# Nanobody design against a GFA family protein

The target is a GFA family protein from Sphingomonadales.

Target sequence: MTIARHAHCRCGQLTATCFGAPVRVSACHCRACQRRTGGPFSAQARFPIDKVTIAGAFRVWERVAESGRHAWYRWCGECGGTIAYTNEGLDGLIAIPIGAFADDANDVELHP

Starting nanobody (both chains are numbered sequentially): QVQLVESGGGSVQAGGSLRLSCAASGTISSLWVVGWFRQAPGKEREGVAALFIRDRLKYYADSVKGRFTVSLDNAKNTVYLQMNSLKPEDTALYYCAASKGSIKEVDGEEEYDYWGQGTQVTVSA

Here is the predicted structure of the unmutated complex.
């Protein structure tokens, strides 16, 4: 049975539906992630991008890391919540912030 | 520059399917994003779907999620919009649009620099 996990932004209009298990769950304590999230670390689950459907309007923020690699953050223009991001060098994967799954019945399984 | 030509529009009964094509005159892999917009009579033009070429992220408006699929055939320089389970509310003039540069709003039509002429889709009850 394939489990569908449902993520959404704070206001709910921007959603990600993720099928199957993430290939990676991670936390990053770097200063850039601290500034971006406002917390002491970022926590995200990465899924094959073919297993994720995004719906709702989003804005894109492009970031260039110290390595020169790009990251593209998709976020809700209404409430500011990040729904997903992709990273140069991690082709075929999409990252979903763990907090976006807070209302999902299976969100505890994703905590790093 | 880039020219976009839509095709595949037509008339279909509710529940039917159509596939729209957006053929690009230049190399499609040089584009940042290809989007589909539609405008029903008397309504504002709205974003329907988009494909971000580099990272392959796909976007869908809530009204078409689960029914429409965007895809790329790189060899043919063509993006497709597969429209299934069509409803009368999907009746509109459908436009293909693209940008070579990064955009900030996926459904912001002013972000897209290149536009096709549009192809009509009519769905009867």
């Amino acid at each position: 049975m394939t489990i569908a996990r449902h993520a959404h932004c704070r206001c709910g209009q921007l959603t990600a539906t993720c099928f199957g298990a993430p290939v990676r769950v991670s936390a990053c304590h770097c200063r850039a992630c601290q500034r971006r999230t406002g917390g002491p670390f970022s926590a995200q689950a990465r899924f094959p991008i073919d297993k994720v459907t995004i719906a709702g309007a989003f804005r894109v923020w492009e970031r260039v890391a110290e390595s020169g690699r790009h990251a593209w953050y998709r976020w809700c223009g209404e409430c500011g919540g990040t729904i997903a991001y992709t990273n140069e060098g991690l082709d075929g994967l999409i990252a979903i912030p763990i907090g976006a799954f807070a209302d999902d019945a299976n969100d505890v399984e994703l905590h790093p | 520059q880039v020219q976009l030509v839509e095709s595949g529009g037509g008339s279909v009964q509710a529940g039917g399917s159509l596939r729209l094509s957006c053929a690009a005159s230049g190399t499609i892999s040089s584009l940042w994003v290809v989007g589909w917009f539609r405008q029903a009579p008397g309504k504002e033009r709205e974003g329907v779907a988009a494909l971000f070429i580099r990272d392959r992220l796909k976007y869908y408006a809530d009204s078409v999620k689960g029914r429409f699929t965007v895809s790329l055939d790189n060899a043919k320089n063509t993006v497709y919009l597969q429209m299934n389970s069509l409803k009368p509310e999907d009746t509109a003039l459908y436009y293909c649009a693209a940008s070579k540069g990064s955009i900030k709003e996926v459904d912001g039509e002013e972000e897209y620099d290149y536009w096709g002429q549009g192809t009509q889709v009519t769905v009867s009850a």

All structures and binding effects here are computed predictions rather than experimental observations.

## CDR2 and the neighbouring loops

Round 1. What do the binder mutations F52->Y and D55->F do to the interaction with the target?

Result: They loosen it greatly in the prediction, leaving no reliable pose. Binder F52 originally rests on target F58 and V60, while binder D55 forms a salt bridge with target R74 and a hydrogen bond with T86. Phenylalanine can make neither bond, though the added hydroxyl at 52 may also hurt. The starting design remains the template, the best design so far.

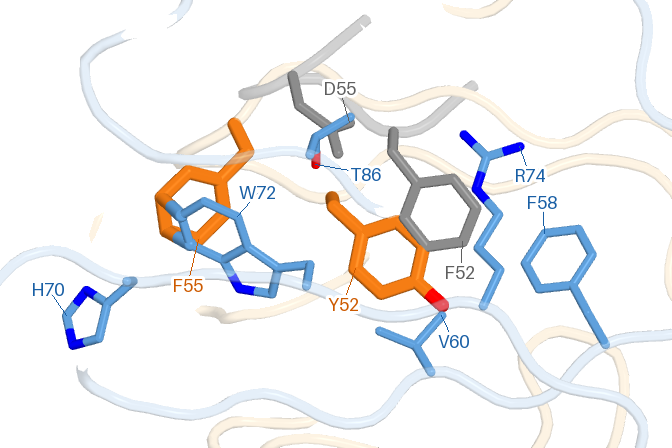
Binder D55->F and F52->Y near target F58, V60, R74 and T86, with old side chains gray, new ones orange and target residues blue. Throughout, dashed lines are the polar contacts of just the one model drawn; the text goes by what most predictions agree on, which may be fewer bonds.

Round 2. Where does the R54->P, K58->G variant land relative to the template?

Result: Below it in predicted binding, with its placement uncertain. Binder R54 lies against target W72 and pairs with E88, while binder K58 only grazes target I54. Proline removes the charge, and either mutation could disturb the shape of CDR2.

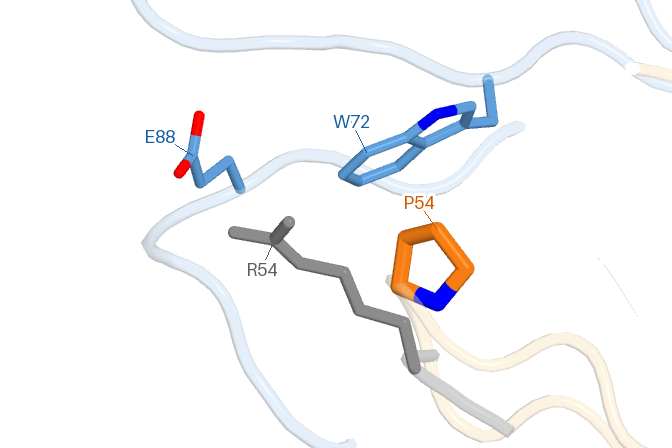
Binder R54->P with target W72 and E88.

Round 3. How do D55->E and S102->T look for binding?

Result: Promising: predicted binding improves, and this becomes the template. Binder E55 keeps the aspartate's contacts with target R74 and T86. Binder T102 hydrogen-bonds to target E62, which serine hardly reached, and leans on W72. Binder L57 trades target F58 for I49, binder K58 gains a backbone hydrogen bond with target I54, and binder F52 leaves target V60. Neither mutation can take sole credit.

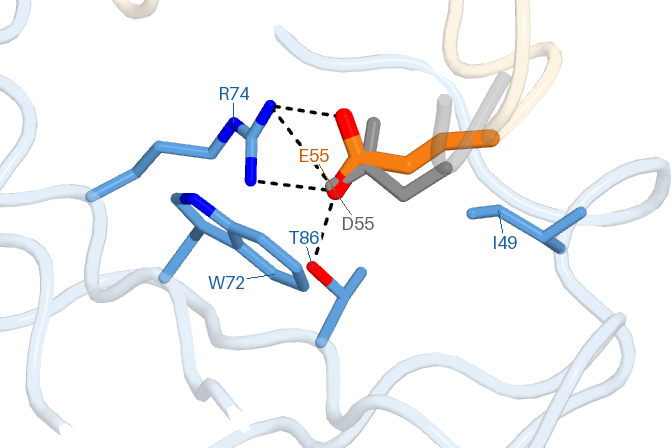
Binder D55->E with target I49, W72, R74 and T86.

## CDR1 and target W72

Round 4. How is the thermodynamic favourability of binding affected by W32->F and S99->A?

Result: It is predicted to go down. Binder F32 still touches target W72, as tryptophan does, and position 99 makes no lasting target contact with either side chain. Binder R54 gains a salt bridge with target D91, so the contacts alone do not explain the decline.

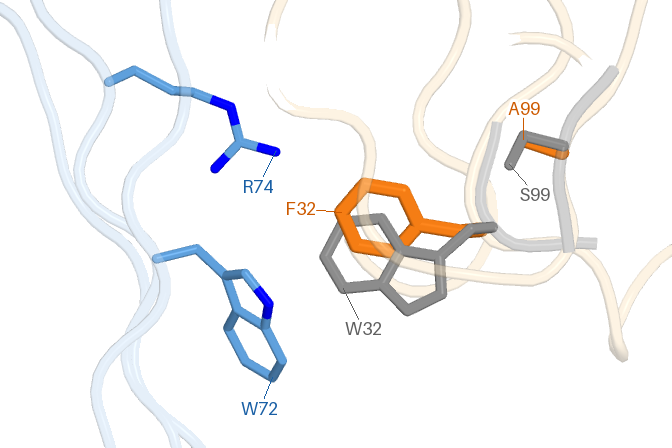
Binder W32->F and S99->A with target W72 and R74.

Round 5. How does W32->F alone stack up against the template?

Result: Behind it in predicted binding. The ring still meets target W72, and binder R54 picks up target W72 and D91, but binder Y60 loses a backbone hydrogen bond with target G56. The larger tryptophan may fill this site better.

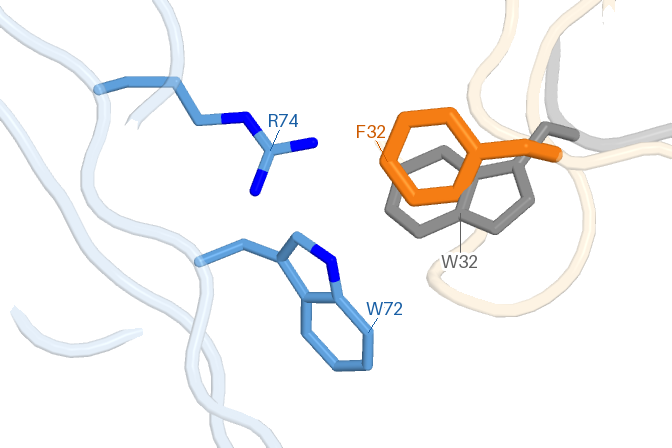
Binder W32->F with target W72 and R74.

## Around target I54, F58 and R59

Round 6. What do L57->N and V106->I do to the interaction?

Result: They loosen it sharply in the model, and no dependable pose emerges. Binder L57 nestles among target I49, I54, I94 and R74, a largely nonpolar patch that probably suits asparagine poorly. Binder V106 contacts target F58 through side chain and backbone, and this round cannot separate the two mutations.

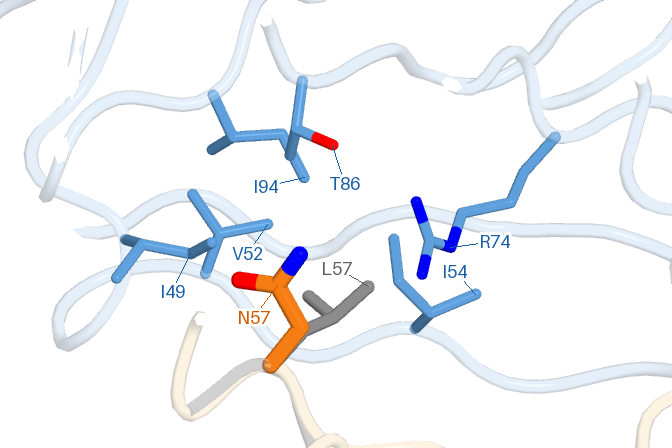
Binder L57->N, overlaid on the template's pose, with target I49, I54, R74 and I94.

Round 7. Where does the F52->N variant land relative to the template?

Result: Far below it in predicted binding, without a settled pose. Binder F52 lies against target F58, and a small polar amide probably cannot replace that contact between aromatic rings.

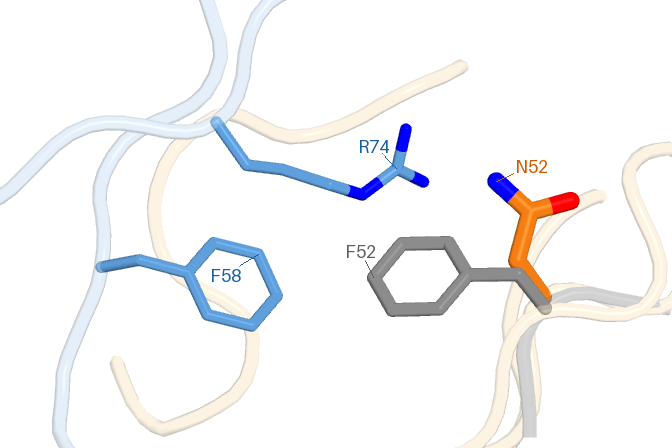
Binder F52->N, overlaid on the template's pose, with target F58 and R74.

Round 8. How does E105->Q look for binding?

Result: Promising: computed binding improves, and the mutation joins the template. Binder E105 forms a salt bridge with target R59 in the starting design, but by now only brushes F58 and R59. Q105 hydrogen-bonds to R59. A neutral amide may provide that bond at a lower cost in shedding water.

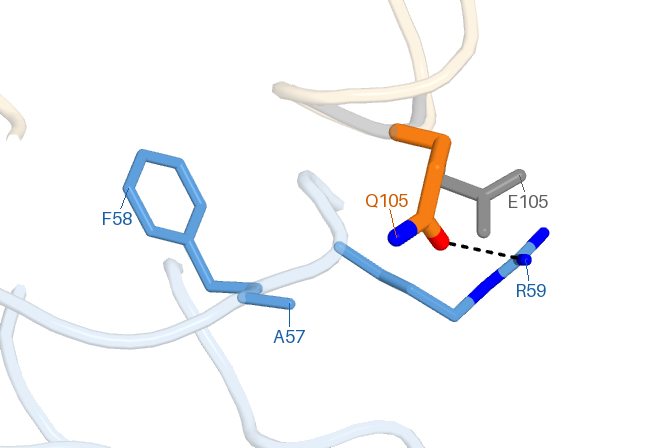
Binder E105->Q with target A57, F58 and R59.

Round 9. How do I103->V and Q105->L affect the favourability of binding?

Result: It is predicted to fall steeply. Binder position 103 only skims target V60 either way, but L105 cannot keep the hydrogen bond to target R59. That loss is the likelier cause, and new packing of binder T102 on target V60 does not make up for it.

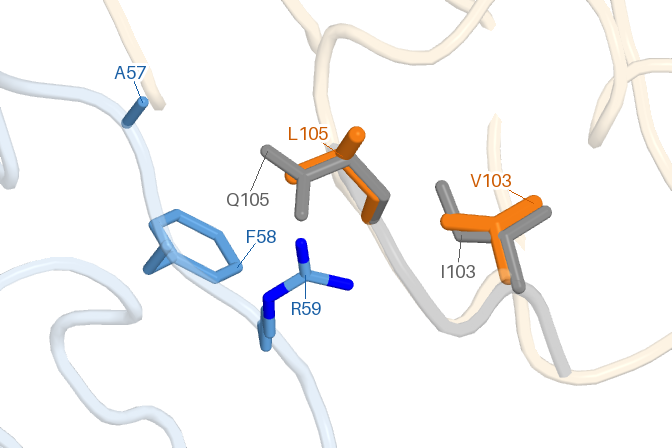
Binder Q105->L and I103->V with target A57, F58 and R59.

Round 10. How does the F52->D, D107->L variant stack up against the template?

Result: Far behind in predicted binding, with no trustworthy pose. Binder D107 scarcely touches target A57, whereas F52->D replaces the ring beside target F58 with a charge. Round 7 suggests that losing this ring could be enough.

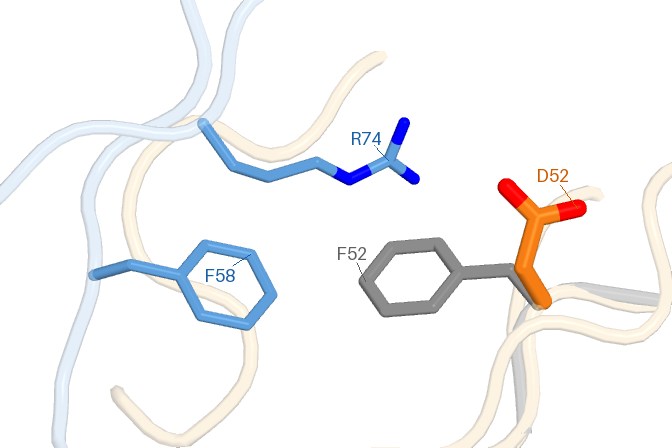
Binder F52->D, overlaid on the template's pose, with target F58 and R74.

Round 11. What do L57->Y and Y59->F do to the interaction?

Result: They are predicted to loosen it severely, and the pose becomes uncertain. Tyrosine may be too bulky for the space binder L57 occupies among target I49, I54, R74 and I94. Binder Y59, against target G56 and F58, loses only its hydroxyl, but that could contribute.

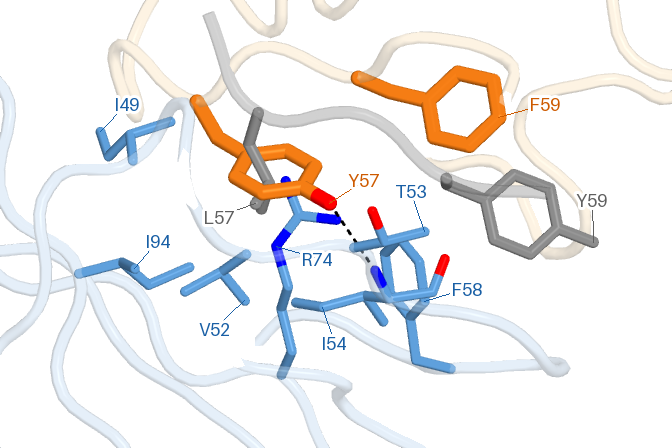
Binder L57->Y and Y59->F with target I49, I54, F58, R74 and I94.

## Along CDR2

Round 12. Where does the E55->P variant land relative to the template?

Result: Far below it in modelled binding, with no reliable placement. Proline cannot reproduce binder E55's salt bridge with target R74 or its hydrogen bond to T86, and may also distort the loop.

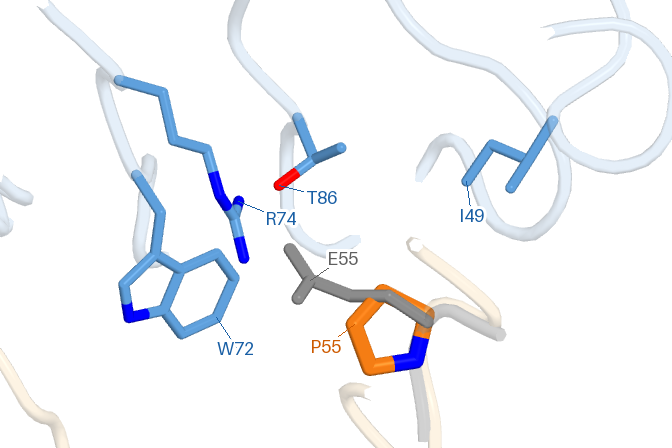
Binder E55->P, overlaid on the template's pose, with target R74 and T86.

Round 13. How do K58->R and Y59->V look for binding?

Result: Promising: predicted binding improves, and both enter the template. Binder R58 keeps the backbone hydrogen bond with target I54 and adds bonds to the backbone of target D50 and V52, a job suited to arginine's branched hydrogen-bond donors. Binder V59 sits on target I54 and F58, where tyrosine touches G56 and F58. Binder T102 loses its packing on target E62. Either mutation, or both, could supply the gain.

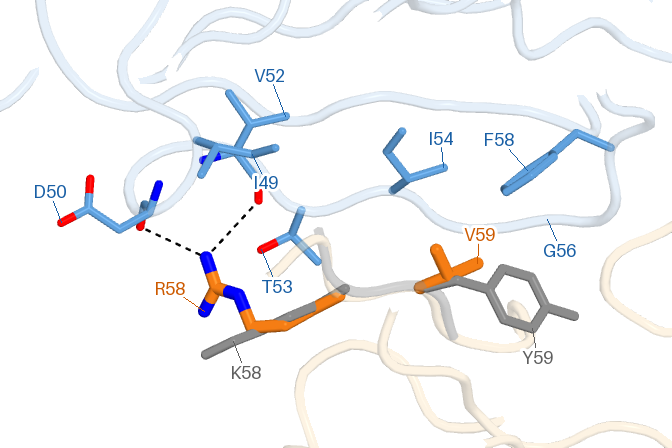
Binder K58->R and Y59->V with target D50, V52, I54, G56 and F58.

Round 14. How does E55->Y affect the favourability of binding?

Result: It is predicted to drop sharply, with no convincing pose. Tyrosine can hydrogen-bond but offers no negative charge to target R74. With the phenylalanine and proline variants, this suggests that binder position 55 needs an acid.

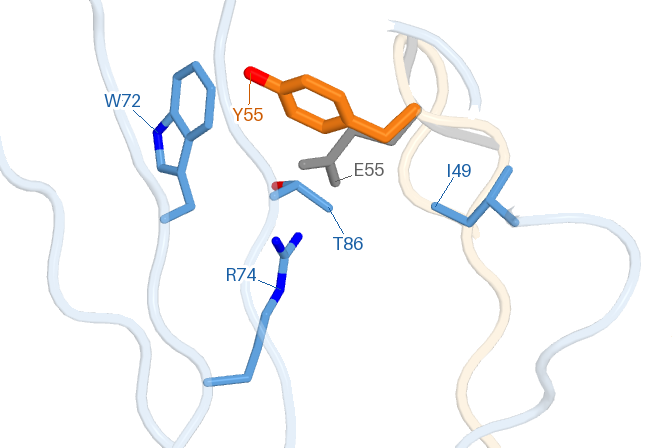
Binder E55->Y, overlaid on the template's pose, with target R74 and T86.

Round 15. How does the E55->D, V59->Y variant stack up against the template?

Result: Far behind in predicted binding. Binder D55 retains the bonds to target R74 and T86, but Y59 trades target I54 for G56, and binder L57 loses target I49. Binder R54 gains target W72 and E88, and binder R56 gains target I49. The nonpolar fit may suffer, though the contacts do not clearly explain so large a drop.

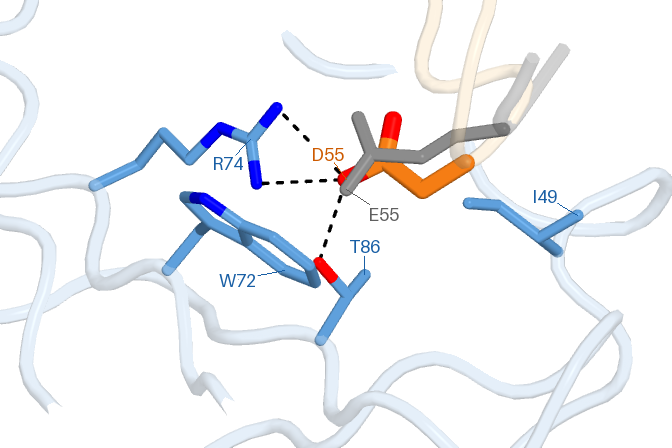
Binder E55->D with target I49, W72, R74 and T86.

Round 16. What do R54->V and R58->K do to the interaction?

Result: They loosen it greatly in the prediction, leaving the pose unresolved. Binder R54 now barely reaches target D91, while binder R58 bonds to the backbone of target D50 and V52. Lysine may fail to keep those bonds, but both variants that replace R54 fare poorly, so it may matter too.

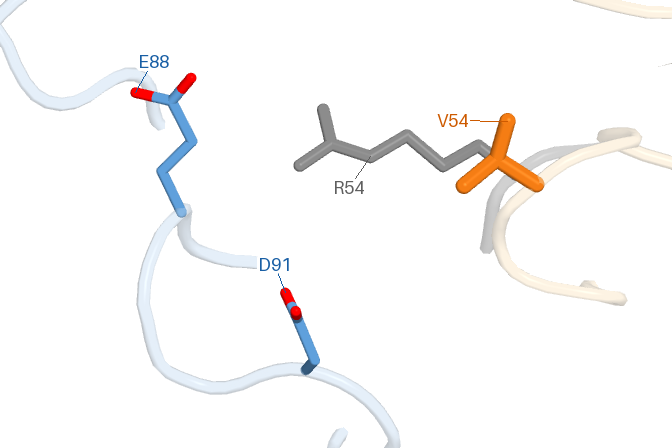
Binder R54->V, overlaid on the template's pose, with target E88 and D91.

Round 17. Where does the L57->K variant land relative to the template?

Result: Far below it in predicted binding, with no credible pose. Lysine would bring a positive charge among target I49, I54 and I94, and close to R74. Like the asparagine and tyrosine variants, this points to a need for a medium-sized nonpolar side chain.

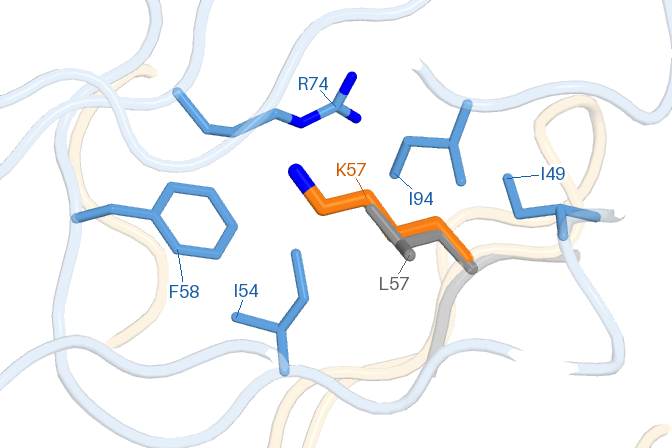
Binder L57->K, overlaid on the template's pose, with target I49, I54, R74 and I94.

## CDR3 beside target E62 and F58

Round 18. How do T102->E and V106->I look for binding?

Result: Unremarkable, with predicted binding about unchanged, so the template stays. Binder E102 replaces the hydrogen bond to target E62 with a like-charge encounter, perhaps offset by hydrogen bonding and packing with target W72. Binder I106 keeps valine's contacts with target A57 and F58, which makes L57->N the likelier cause in round 6.

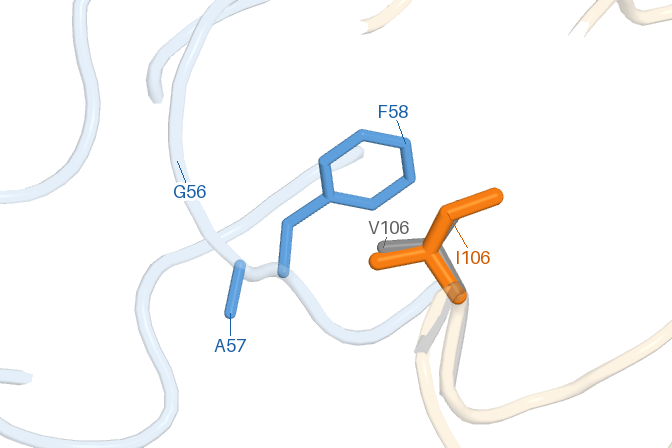
Binder V106->I with target G56, A57 and F58.

## What this target wants

The best design comes from round 13 and carries D55->E, K58->R, Y59->V, S102->T and E105->Q. It has a confidently modelled interface and is predicted to bind far better than the start.

Final sequence: QVQLVESGGGSVQAGGSLRLSCAASGTISSLWVVGWFRQAPGKEREGVAALFIRERLRVYADSVKGRFTVSLDNAKNTVYLQMNSLKPEDTALYYCAASKGTIKQVDGEEEYDYWGQGTQVTVSA

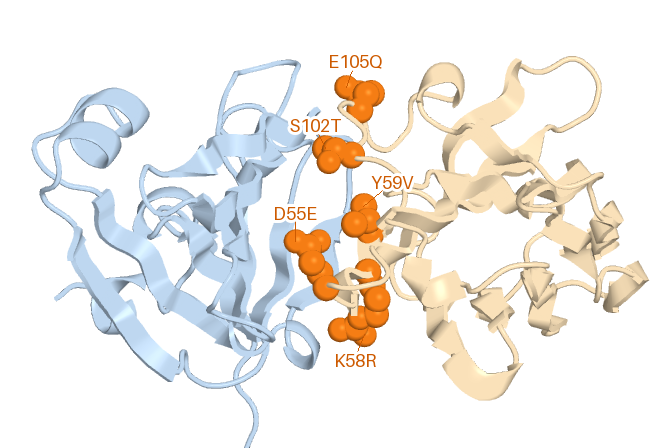
The final complex, with the target pale blue, the binder pale orange and side chains that differ from the start as orange spheres.

The predictions favour a nonpolar centre: binder F52 on target F58, binder L57 among target I49, I54 and I94, and binder V59 on target I54 and F58. Tryptophan is preferred to phenylalanine at binder 32, beside target W72, while valine or isoleucine appears to serve at binder 106.

Around that centre, they favour an acid at binder 55 for target R74 and T86, arginine at binder 58 for the backbone of target D50 and V52, and glutamine at binder 105 for target R59. Binder T102 pairs with target E62, though that position seems more tolerant. Binder R58, Y60, K104 and V106 hold target I54, G56, F58 and V60 through backbone hydrogen bonds.

The predictions argue against small polar residues at binder 52, polar, charged or bulky ones at 57, and removing the acid at 55. More tentatively, they discourage replacing binder R54 or putting leucine at 105.